# Mutating a nanobody against a tail assembly chaperone

The target is a tail assembly chaperone: MKLSDFYYEAEAEKGARMPIPLKDGTDSGEWLNVVSPEADIAVKAMRAFTLAYRAAVGKLKPLRDKCEEQKDFSEYNLKMEDAAGDLNRQLALELVNGWSLDDEFTKENLETLLTQYKRLAEHVVVFHHEQLRQLQEK

The starting nanobody, numbered sequentially along its chain: QVQLQESGGGLVQAGGSLRLSCTTSGFIPKFPSMSWFRQAPGEEREFVGRILPSFNITRYADSVKGRFTISRDNAKNTFYLQMNSLKTEDTAVYYCAAAAVWDFDDYWGQGTQVTVSS

Structure prediction before any mutation:
């Protein structure tokens, strides 16, 4: 065997192609490339995401307690949805390393895409979570 | 904090139909991914199907394609599994699951028994 037969980090960085859905859910024919959950950059990004999410939950605990007393979580849910949206975008920016679009793949262009197509960041995070689940199963 | 409750299980003859429901309760945010799994006695839990509600994208295991359909009722915060052309091999406890990608945990219901008699 050669040294290159053990390039598992490079293999994890190859990732998998996530189809980009149109707003109606149909396939656009385009894709984003999402790194494997085993990639070093994915492990680091997931740790940062978890810490930031826990910090957001902690900041909103007084509001959550107020909503629990009132038995109405509407305000808490809106605040958490906004915080989750920002965190999903930040995580997707770290996990996506390529695309099929005609435009040059750059971090600036990716950030523009995820700002214009807000649901797509959530889709990337869900895709990544499913990859992790599959690795933990058989 | 978040609770899932399955209902609609029971005994049905082969070739029959059954609709399972999964209702979320508590302070429920919109889950980005909802799934159905099943487990027969002595077997590992098996994926049945998934819906991504924001895009209304569905995916099914090969063993149930064309027979099972996942749908949602946004007004009632309820997901359904419509099971048609049931076979004895479909006998299992069916679980509803939701992916909470913000804490990387899945939330699970307690399950509902489906028994398909010959």
């Amino acid at each position: 065997m050669k040294l290159s037969d053990f390039y598992y980090e490079a293999e994890a960085e190859k990732g998998a192609r996530m189809p980009i859905p149109l707003k109606d859910g149909t396939d656009s024919g385009e894709w984003l490339n999402v790194v494997s959950p085993e990639a070093d950059i994915a492990v680091k990004a997931m740790r940062a995401f978890t810490l930031a999410y826990r910090a957001a939950v902690g900041k909103l605990k007084p509001l959550r307690d107020k909503c629990e007393e009132q038995k109405d979580f509407s305000e808490y849910n809106l605040k958490m949805e906004d915080a989750a949206g920002d965190l999903n975008r930040q995580l997707a920016l770290e996990l996506v390393n390529g695309w099929s679009l005609d435009d040059e793949f750059t971090k600036e262009n990716l950030e523009t895409l995820l700002t214009q197509y807000k649901r797509l960041a959530e889709h990337v995070v869900v895709f990544h979570h499913e990859q992790l689940r599959q690795l933990q199963e058989k | 904090q978040v609770q899932l409750q399955e209902s609609g299980g029971g005994l049905v003859q082969a070739g029959g139909s059954l609709r399972l429901s999964c209702t979320t309760s508590g302070f429920i945010p919109k889950f980005p991914s909802m799934s159905w799994f099943r487990q027969a006695p002595g077997e590992e839990r098996e994926f049945v199907g998934r819906i991504l509600p924001s895009f209304n994208i569905t995916r099914y295991a090969d063993s149930v394609k064309g027979r099972f359909t996942i749908s949602r009722d946004n007004a009632k915060n309820t997901f359904y599994l419509q099971m048609n052309s049931l076979k004895t091999e479909d006998t299992a406890v069916y679980y509803c699951a939701a992916a909470a990608v913000w804490d990387f945990d899945d939330y699970w219901g307690q399950g509902t028994q489906v028994t398909v008699s010959s």

All structures and effects on binding described here are a model's predictions, not measurements.

## V101S+W102T

Predicted binding with V101S+W102T worsens sharply, so the starting design remains the parent. In its CDR3, V101 rests against target V125, V126 and H129, while W102 lies against target Y53 and hydrogen-bonds to it. The variant has no reliable pose. Small polar residues probably remove too much nonpolar surface, though we cannot blame either mutation alone.

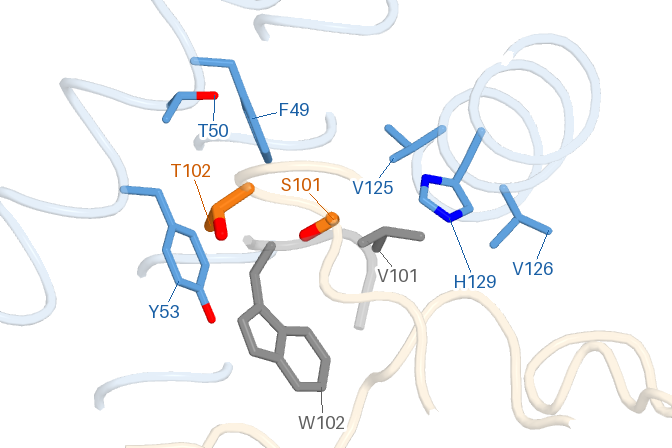
V101S+W102T near target Y53, V125, V126 and H129, with old side chains gray, new ones orange and target residues blue. Dashes in these pictures mark polar contacts in a single prediction; the text counts only contacts that most of the models share.

## F55I+W102Y

F55I+W102Y yields a binder predicted to match the parent, and is not kept. In CDR2, F55 touches target P21, Y117, R119 and H123; in a shifted pose, I55 meets H123, V126 and F127. In CDR3, Y102 stays against target Y53 but hydrogen-bonds to N88 and E122 instead. The exchanges seem to balance.

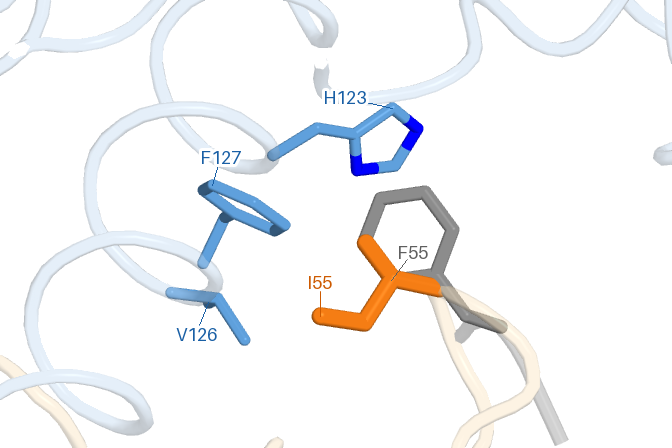
F55I beside target H123, V126 and F127, with the parent laid onto the new pose.

## A99H

A99H is likely a wash, and the parent stays. A99 in CDR3 only grazes target H129 and R133, whereas histidine reaches R133 and hydrogen-bonds to it. The pose also moves, taking binder F55 off target P21 and R119, which may cancel the gain.

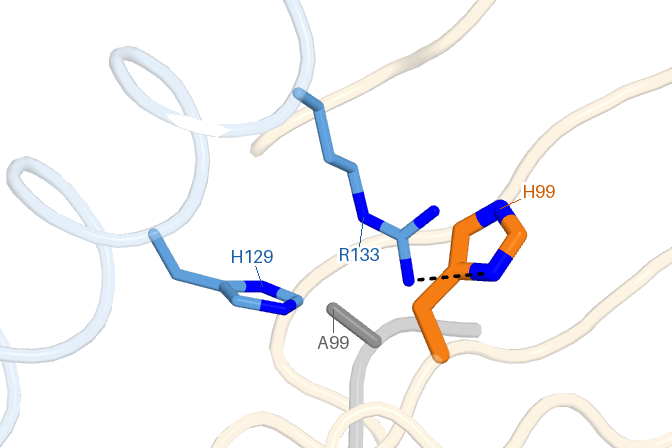
A99H beside target H129 and R133.

## S33D

Once S33D is made, the modelled interaction is undermined, so serine stays. S33 in CDR1 only brushes target V126, and the variant cannot be placed with confidence. I suspect a carboxylate is unwelcome beside that nonpolar residue and the acidic target E130.

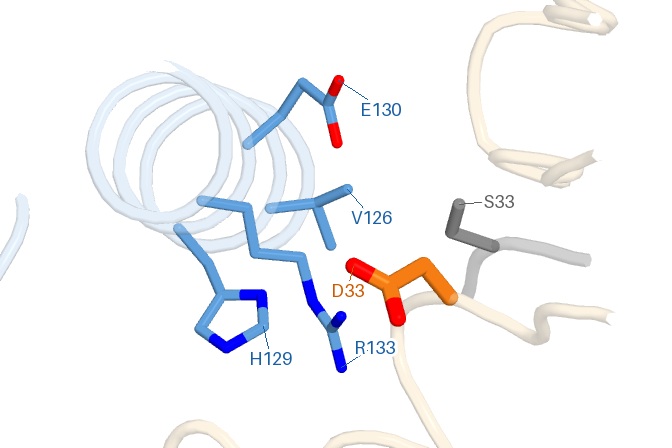
S33D near target V126, H129, E130 and R133.

## S54Y+W102N

With S54Y+W102N, predicted affinity falls below the parent's, and the pair is dropped. S54 in CDR2 has a backbone hydrogen bond with target R119 and also bonds to E122, while W102 engages target Y53. No dependable pose emerges, so crowding by tyrosine and loss of the tryptophan ring both remain possible causes.

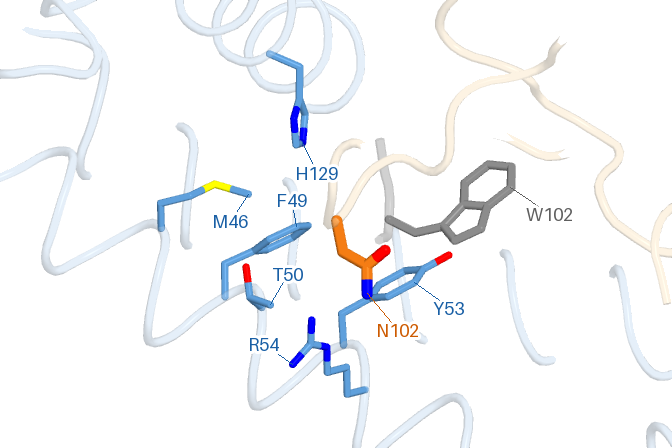
W102N near target F49, T50, Y53 and R54.

## F27L+F55Q+D106N

In silico, F27L+F55Q+D106N should lower affinity, and the parent stands. The mutations replace the CDR1 ring that meets target Y76, make the CDR2 contact with target P21 and H123 polar, and remove the CDR3 charge that pairs with target R133. Any of these could hurt, and the pose is too uncertain to say which.

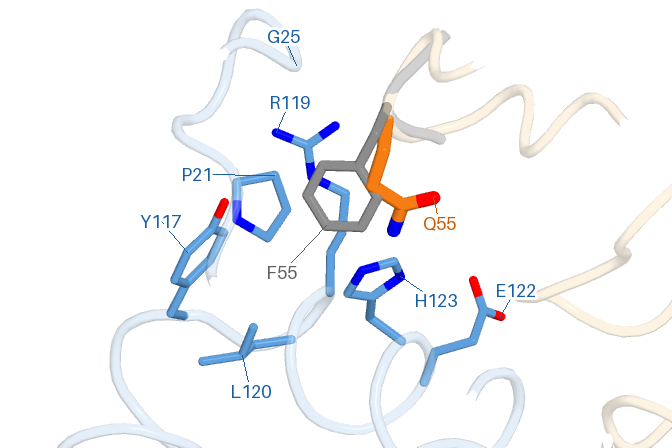
F55Q near target P21, Y117, R119 and H123, with the variant laid onto the parent's pose.

## A99F

Predicted binding with A99F improves, and this variant becomes the parent. Where alanine hardly reaches the target, phenylalanine lies against target R133. Binder R50 also gains a salt bridge to target E137, and binder L52 and P53 settle against target E130 and V126, although binder S54 loses its bond with target R119. The ring plausibly fills a gap and seats the nanobody better along this helix.

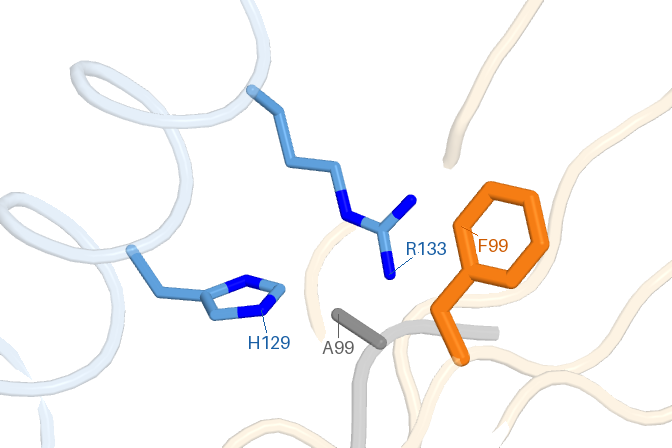
A99F beside target H129 and R133.

## F55I

F55I, applied to this parent, is expected to yield a looser binder and is set aside. Isoleucine again trades target P21 and R119 for V126 and F127, keeping H123. As the pose shifts, binder S54 loses its hydrogen bond and packing with target H123. The shorter, branched side chain may be unable to span the target's helix and P21 loop.

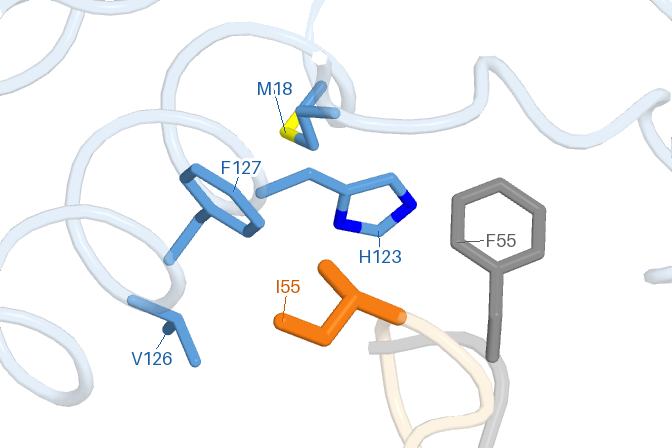
F55I near target M18, H123, V126 and F127, with the parent laid onto the new pose.

## F55L+F99V+V101S

F55L+F99V+V101S is likely a setback, so the parent is unchanged. In a shifted pose, binder L55 meets target M18, H123 and F127 but not P21. Binder V99 touches target H129 instead of R133, and binder S101 leaves H129 for a backbone hydrogen bond with target Y53. Lost CDR3 bulk is a reasonable suspect, but this variant does not isolate it.

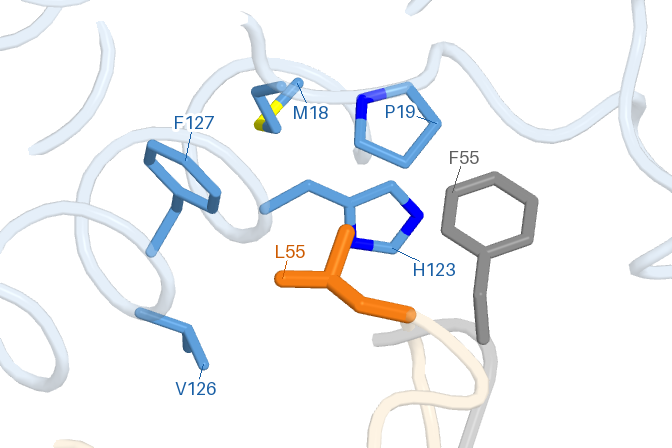
F55L near target M18, H123 and F127, with the parent laid onto the new pose.

## S54L+F99Q+D106Y

Once S54L+F99Q+D106Y is made, the predicted interaction is badly undermined, and none of it is kept. Leucine cannot reproduce the hydrogen bond from binder S54 to target H123, and target R133 loses both the ring of binder F99 and the charge of binder D106. Without a credible pose, I can only infer that these losses add up.

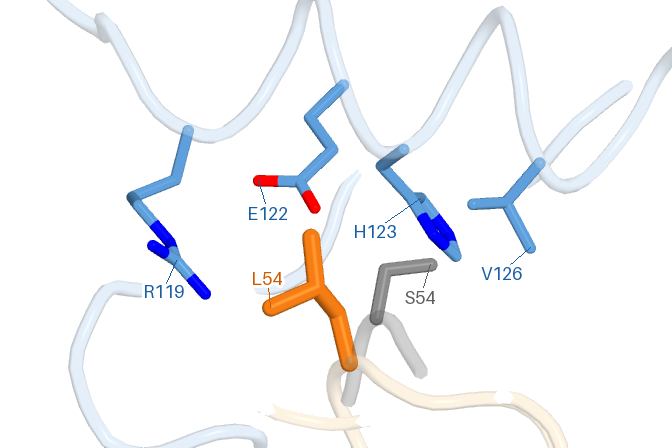
S54L near target R119, E122, H123 and V126.

## S54G+F55L+I57L

With S54G+F55L+I57L, computed affinity improves, giving a new parent. Glycine gives up serine's hydrogen bond to target H123, and the pose shifts. Binder L55 now nestles among target M18, P21, H123 and F127, while L57 reaches target P19 and F127, where isoleucine made little contact. Framework F47 also picks up target E137. Glycine may let the leucines settle into this largely nonpolar patch, but the credit belongs to the set.

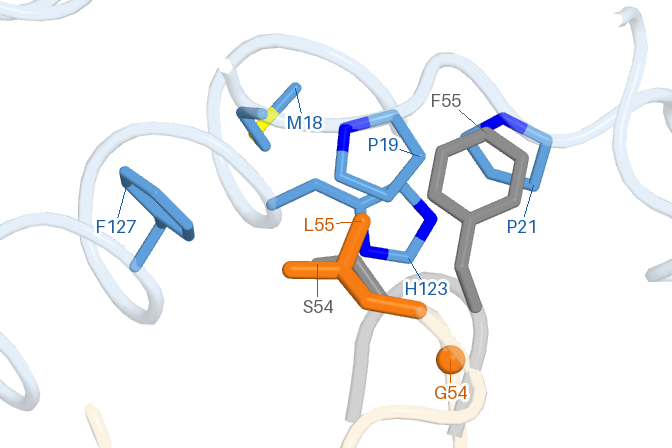
F55L and S54G near target M18, P19, P21, H123 and F127, with the previous parent laid onto the new pose.

## F99V

In silico, F99V should lower affinity, so phenylalanine stays. In the current parent its ring leans on target H129, whereas valine only skims H129 and R133. Binder F27, W102 and F104 also lose contact with target R64, N77 and M46, respectively. This single mutation suggests that the ring helps seat both CDR3 and CDR1.

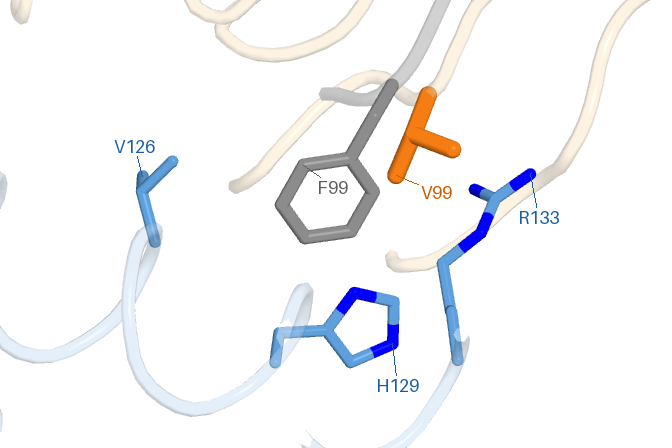
F99V near target V126, H129 and R133.

## V101L+W102T

Modelled binding with V101L+W102T improves, and both mutations are carried forward. V101 makes only glancing contacts in this parent; leucine reaches target E122 and V126 and has a backbone hydrogen bond with Y53. Threonine gives up tryptophan's packing against target N77, M80 and E81, while framework Q1 and F37 gain target E68 and E137. So tryptophan is dispensable here, perhaps because leucine compensates in a way that serine could not in the starting design.

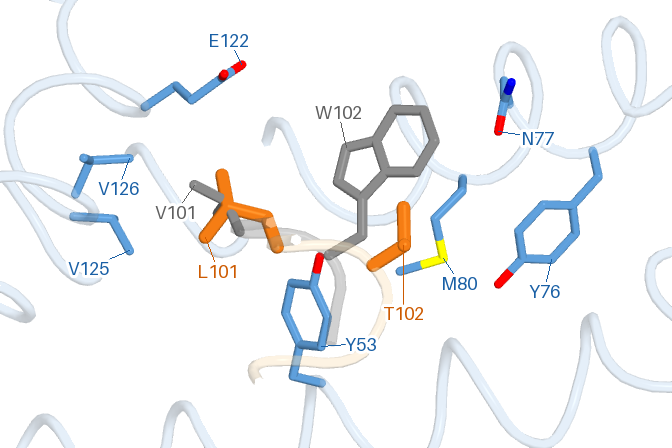
V101L+W102T near target Y53, N77, M80, E122 and V126.

## I28T+L101S

I28T+L101S yields a binder computed to be about equivalent to the parent, which stays. Position 28 in CDR1 has no persistent target contact either way. S101 loses leucine's packing but hydrogen-bonds to target E122 and has a backbone bond with N88, while binder F99 gains target V125 and V126. Polar contacts and the neighboring ring apparently cover for the leucine.

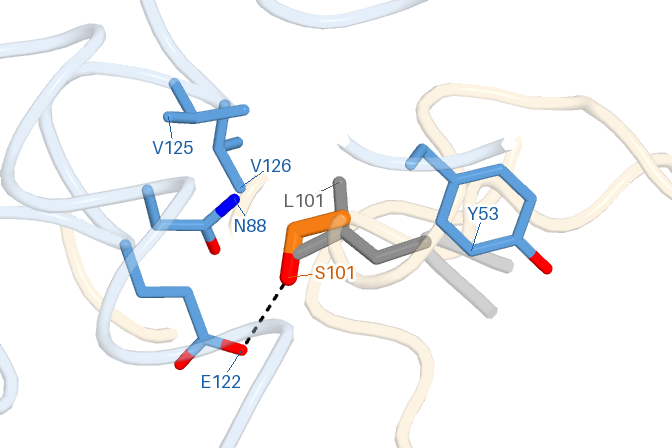
L101S near target Y53, N88, E122 and V126.

## P32G

P32G is likely neutral and is not adopted. The CDR1 proline sits against target V126, which glycine scarcely reaches. Hydrogen bonds from binder Q1 and F27 disappear, but binder T102 gains a backbone bond with target Y76 and binder F104 meets target V125, which may even things out.

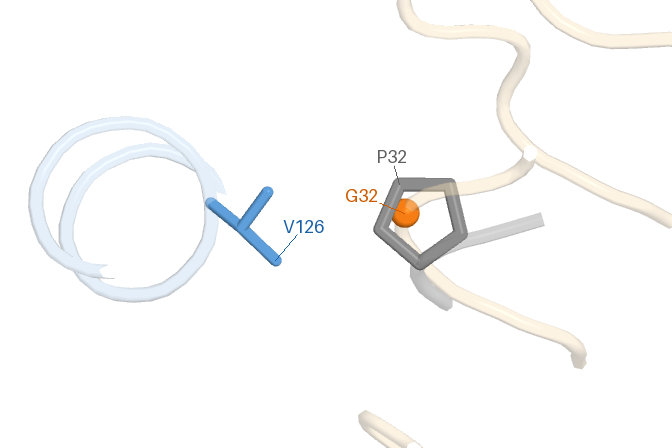
P32G beside target V126.

## L57P+D106L

Once L57P+D106L is made, the modelled interaction is severely weakened, and the variant is discarded. It removes the leucine lying against target P19 and F127 along with the salt bridge to target R133, and proline may also distort CDR2. No trustworthy pose remains to help separate these effects.

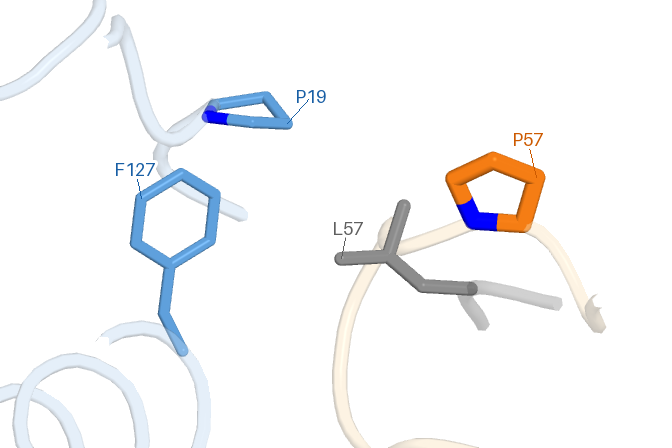
L57P near target P19 and F127.

## L55Y

With L55Y, expected affinity drops far below the parent's, so leucine stays. Tyrosine keeps target M18 and H123 but loses P21 and F127, and distant hydrogen bonds from binder Q1 and F27 go too. Earlier parents accommodate phenylalanine here, so the trouble may be the hydroxyl, or a ring no longer fitting the remodelled CDR2.

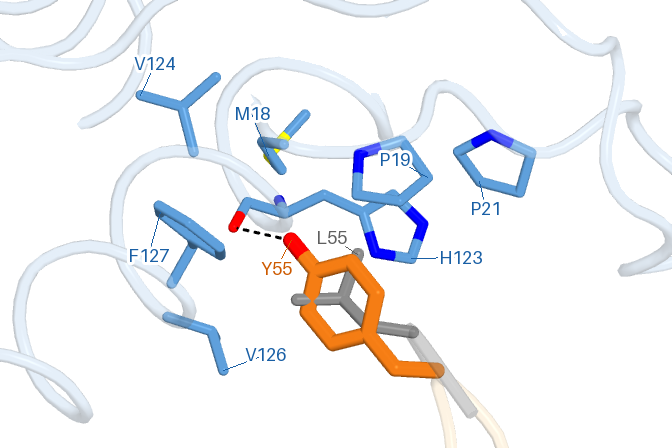
L55Y near target M18, P21, H123 and F127.

## K30S+P32G+L101S

In silico, K30S+P32G+L101S should lower affinity greatly, and the parent is retained. In CDR1, S30 replaces a like-charge approach to target R119 with a hydrogen bond to target E122, which looks favorable. But binder positions 32 and 101 both leave target V126, the pose shifts, and framework F37 and F47 lose target E137. P32G and L101S are each tolerated in separate variants, so they may back each other up at V126, although K30S could also be responsible.

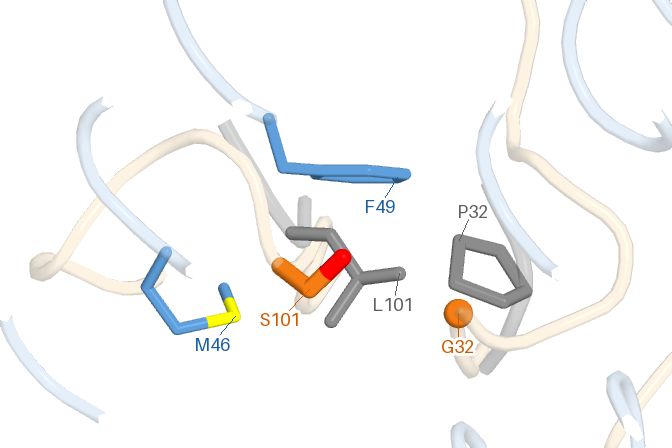
L101S and P32G with target M46 and F49, and the parent laid onto the new pose.

## A99F+S54G+F55L+I57L+V101L+W102T

The best design overall carries these six mutations and is predicted to bind far better than the start, with a confidently modelled interface.

Its sequence: QVQLQESGGGLVQAGGSLRLSCTTSGFIPKFPSMSWFRQAPGEEREFVGRILPGLNLTRYADSVKGRFTISRDNAKNTFYLQMNSLKTEDTAVYYCAAFALTDFDDYWGQGTQVTVSS

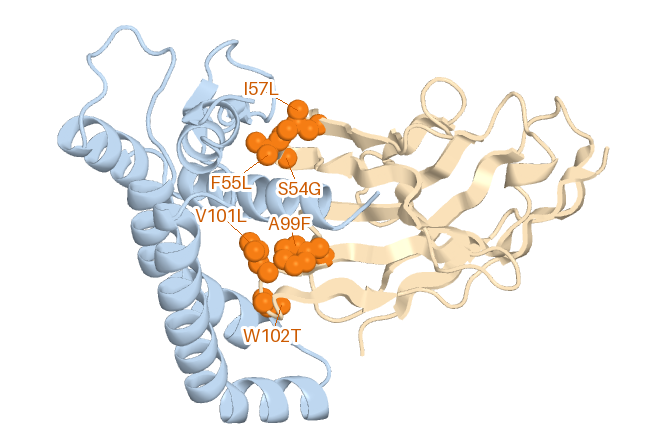
The whole final complex, with the target pale blue, the binder pale orange and side chains that differ from the start as orange spheres.

## What this target wants from a binder

The predictions favor nonpolar coverage of the target helix around V126 and H129. Binder position 99 does best with phenylalanine: histidine is no better than alanine, and valine falls short of the ring. Binder F104 links target H129 to F49, while binder P32, L52 and L101 cover V126. With leucine at 101, a small residue suffices at 102.

At the patch formed by target M18, P19, P21, H123 and F127, the favored CDR2 combines G54 with leucines at 55 and 57. Complementary charges border the nonpolar contacts: binder R50 and R59 pair with target E130 and E137, binder D103 with target R64, and binder D106 with target R133. Every variant lacking D106 fares worse, though none tests it alone.

The predictions argue against aspartate at binder position 33, tyrosine or isoleucine at 55, and shrinking F99. They also caution, less directly, against bulk at 54, proline at 57, and making small polar or glycine residues of both 101 and 102, or both 32 and 101.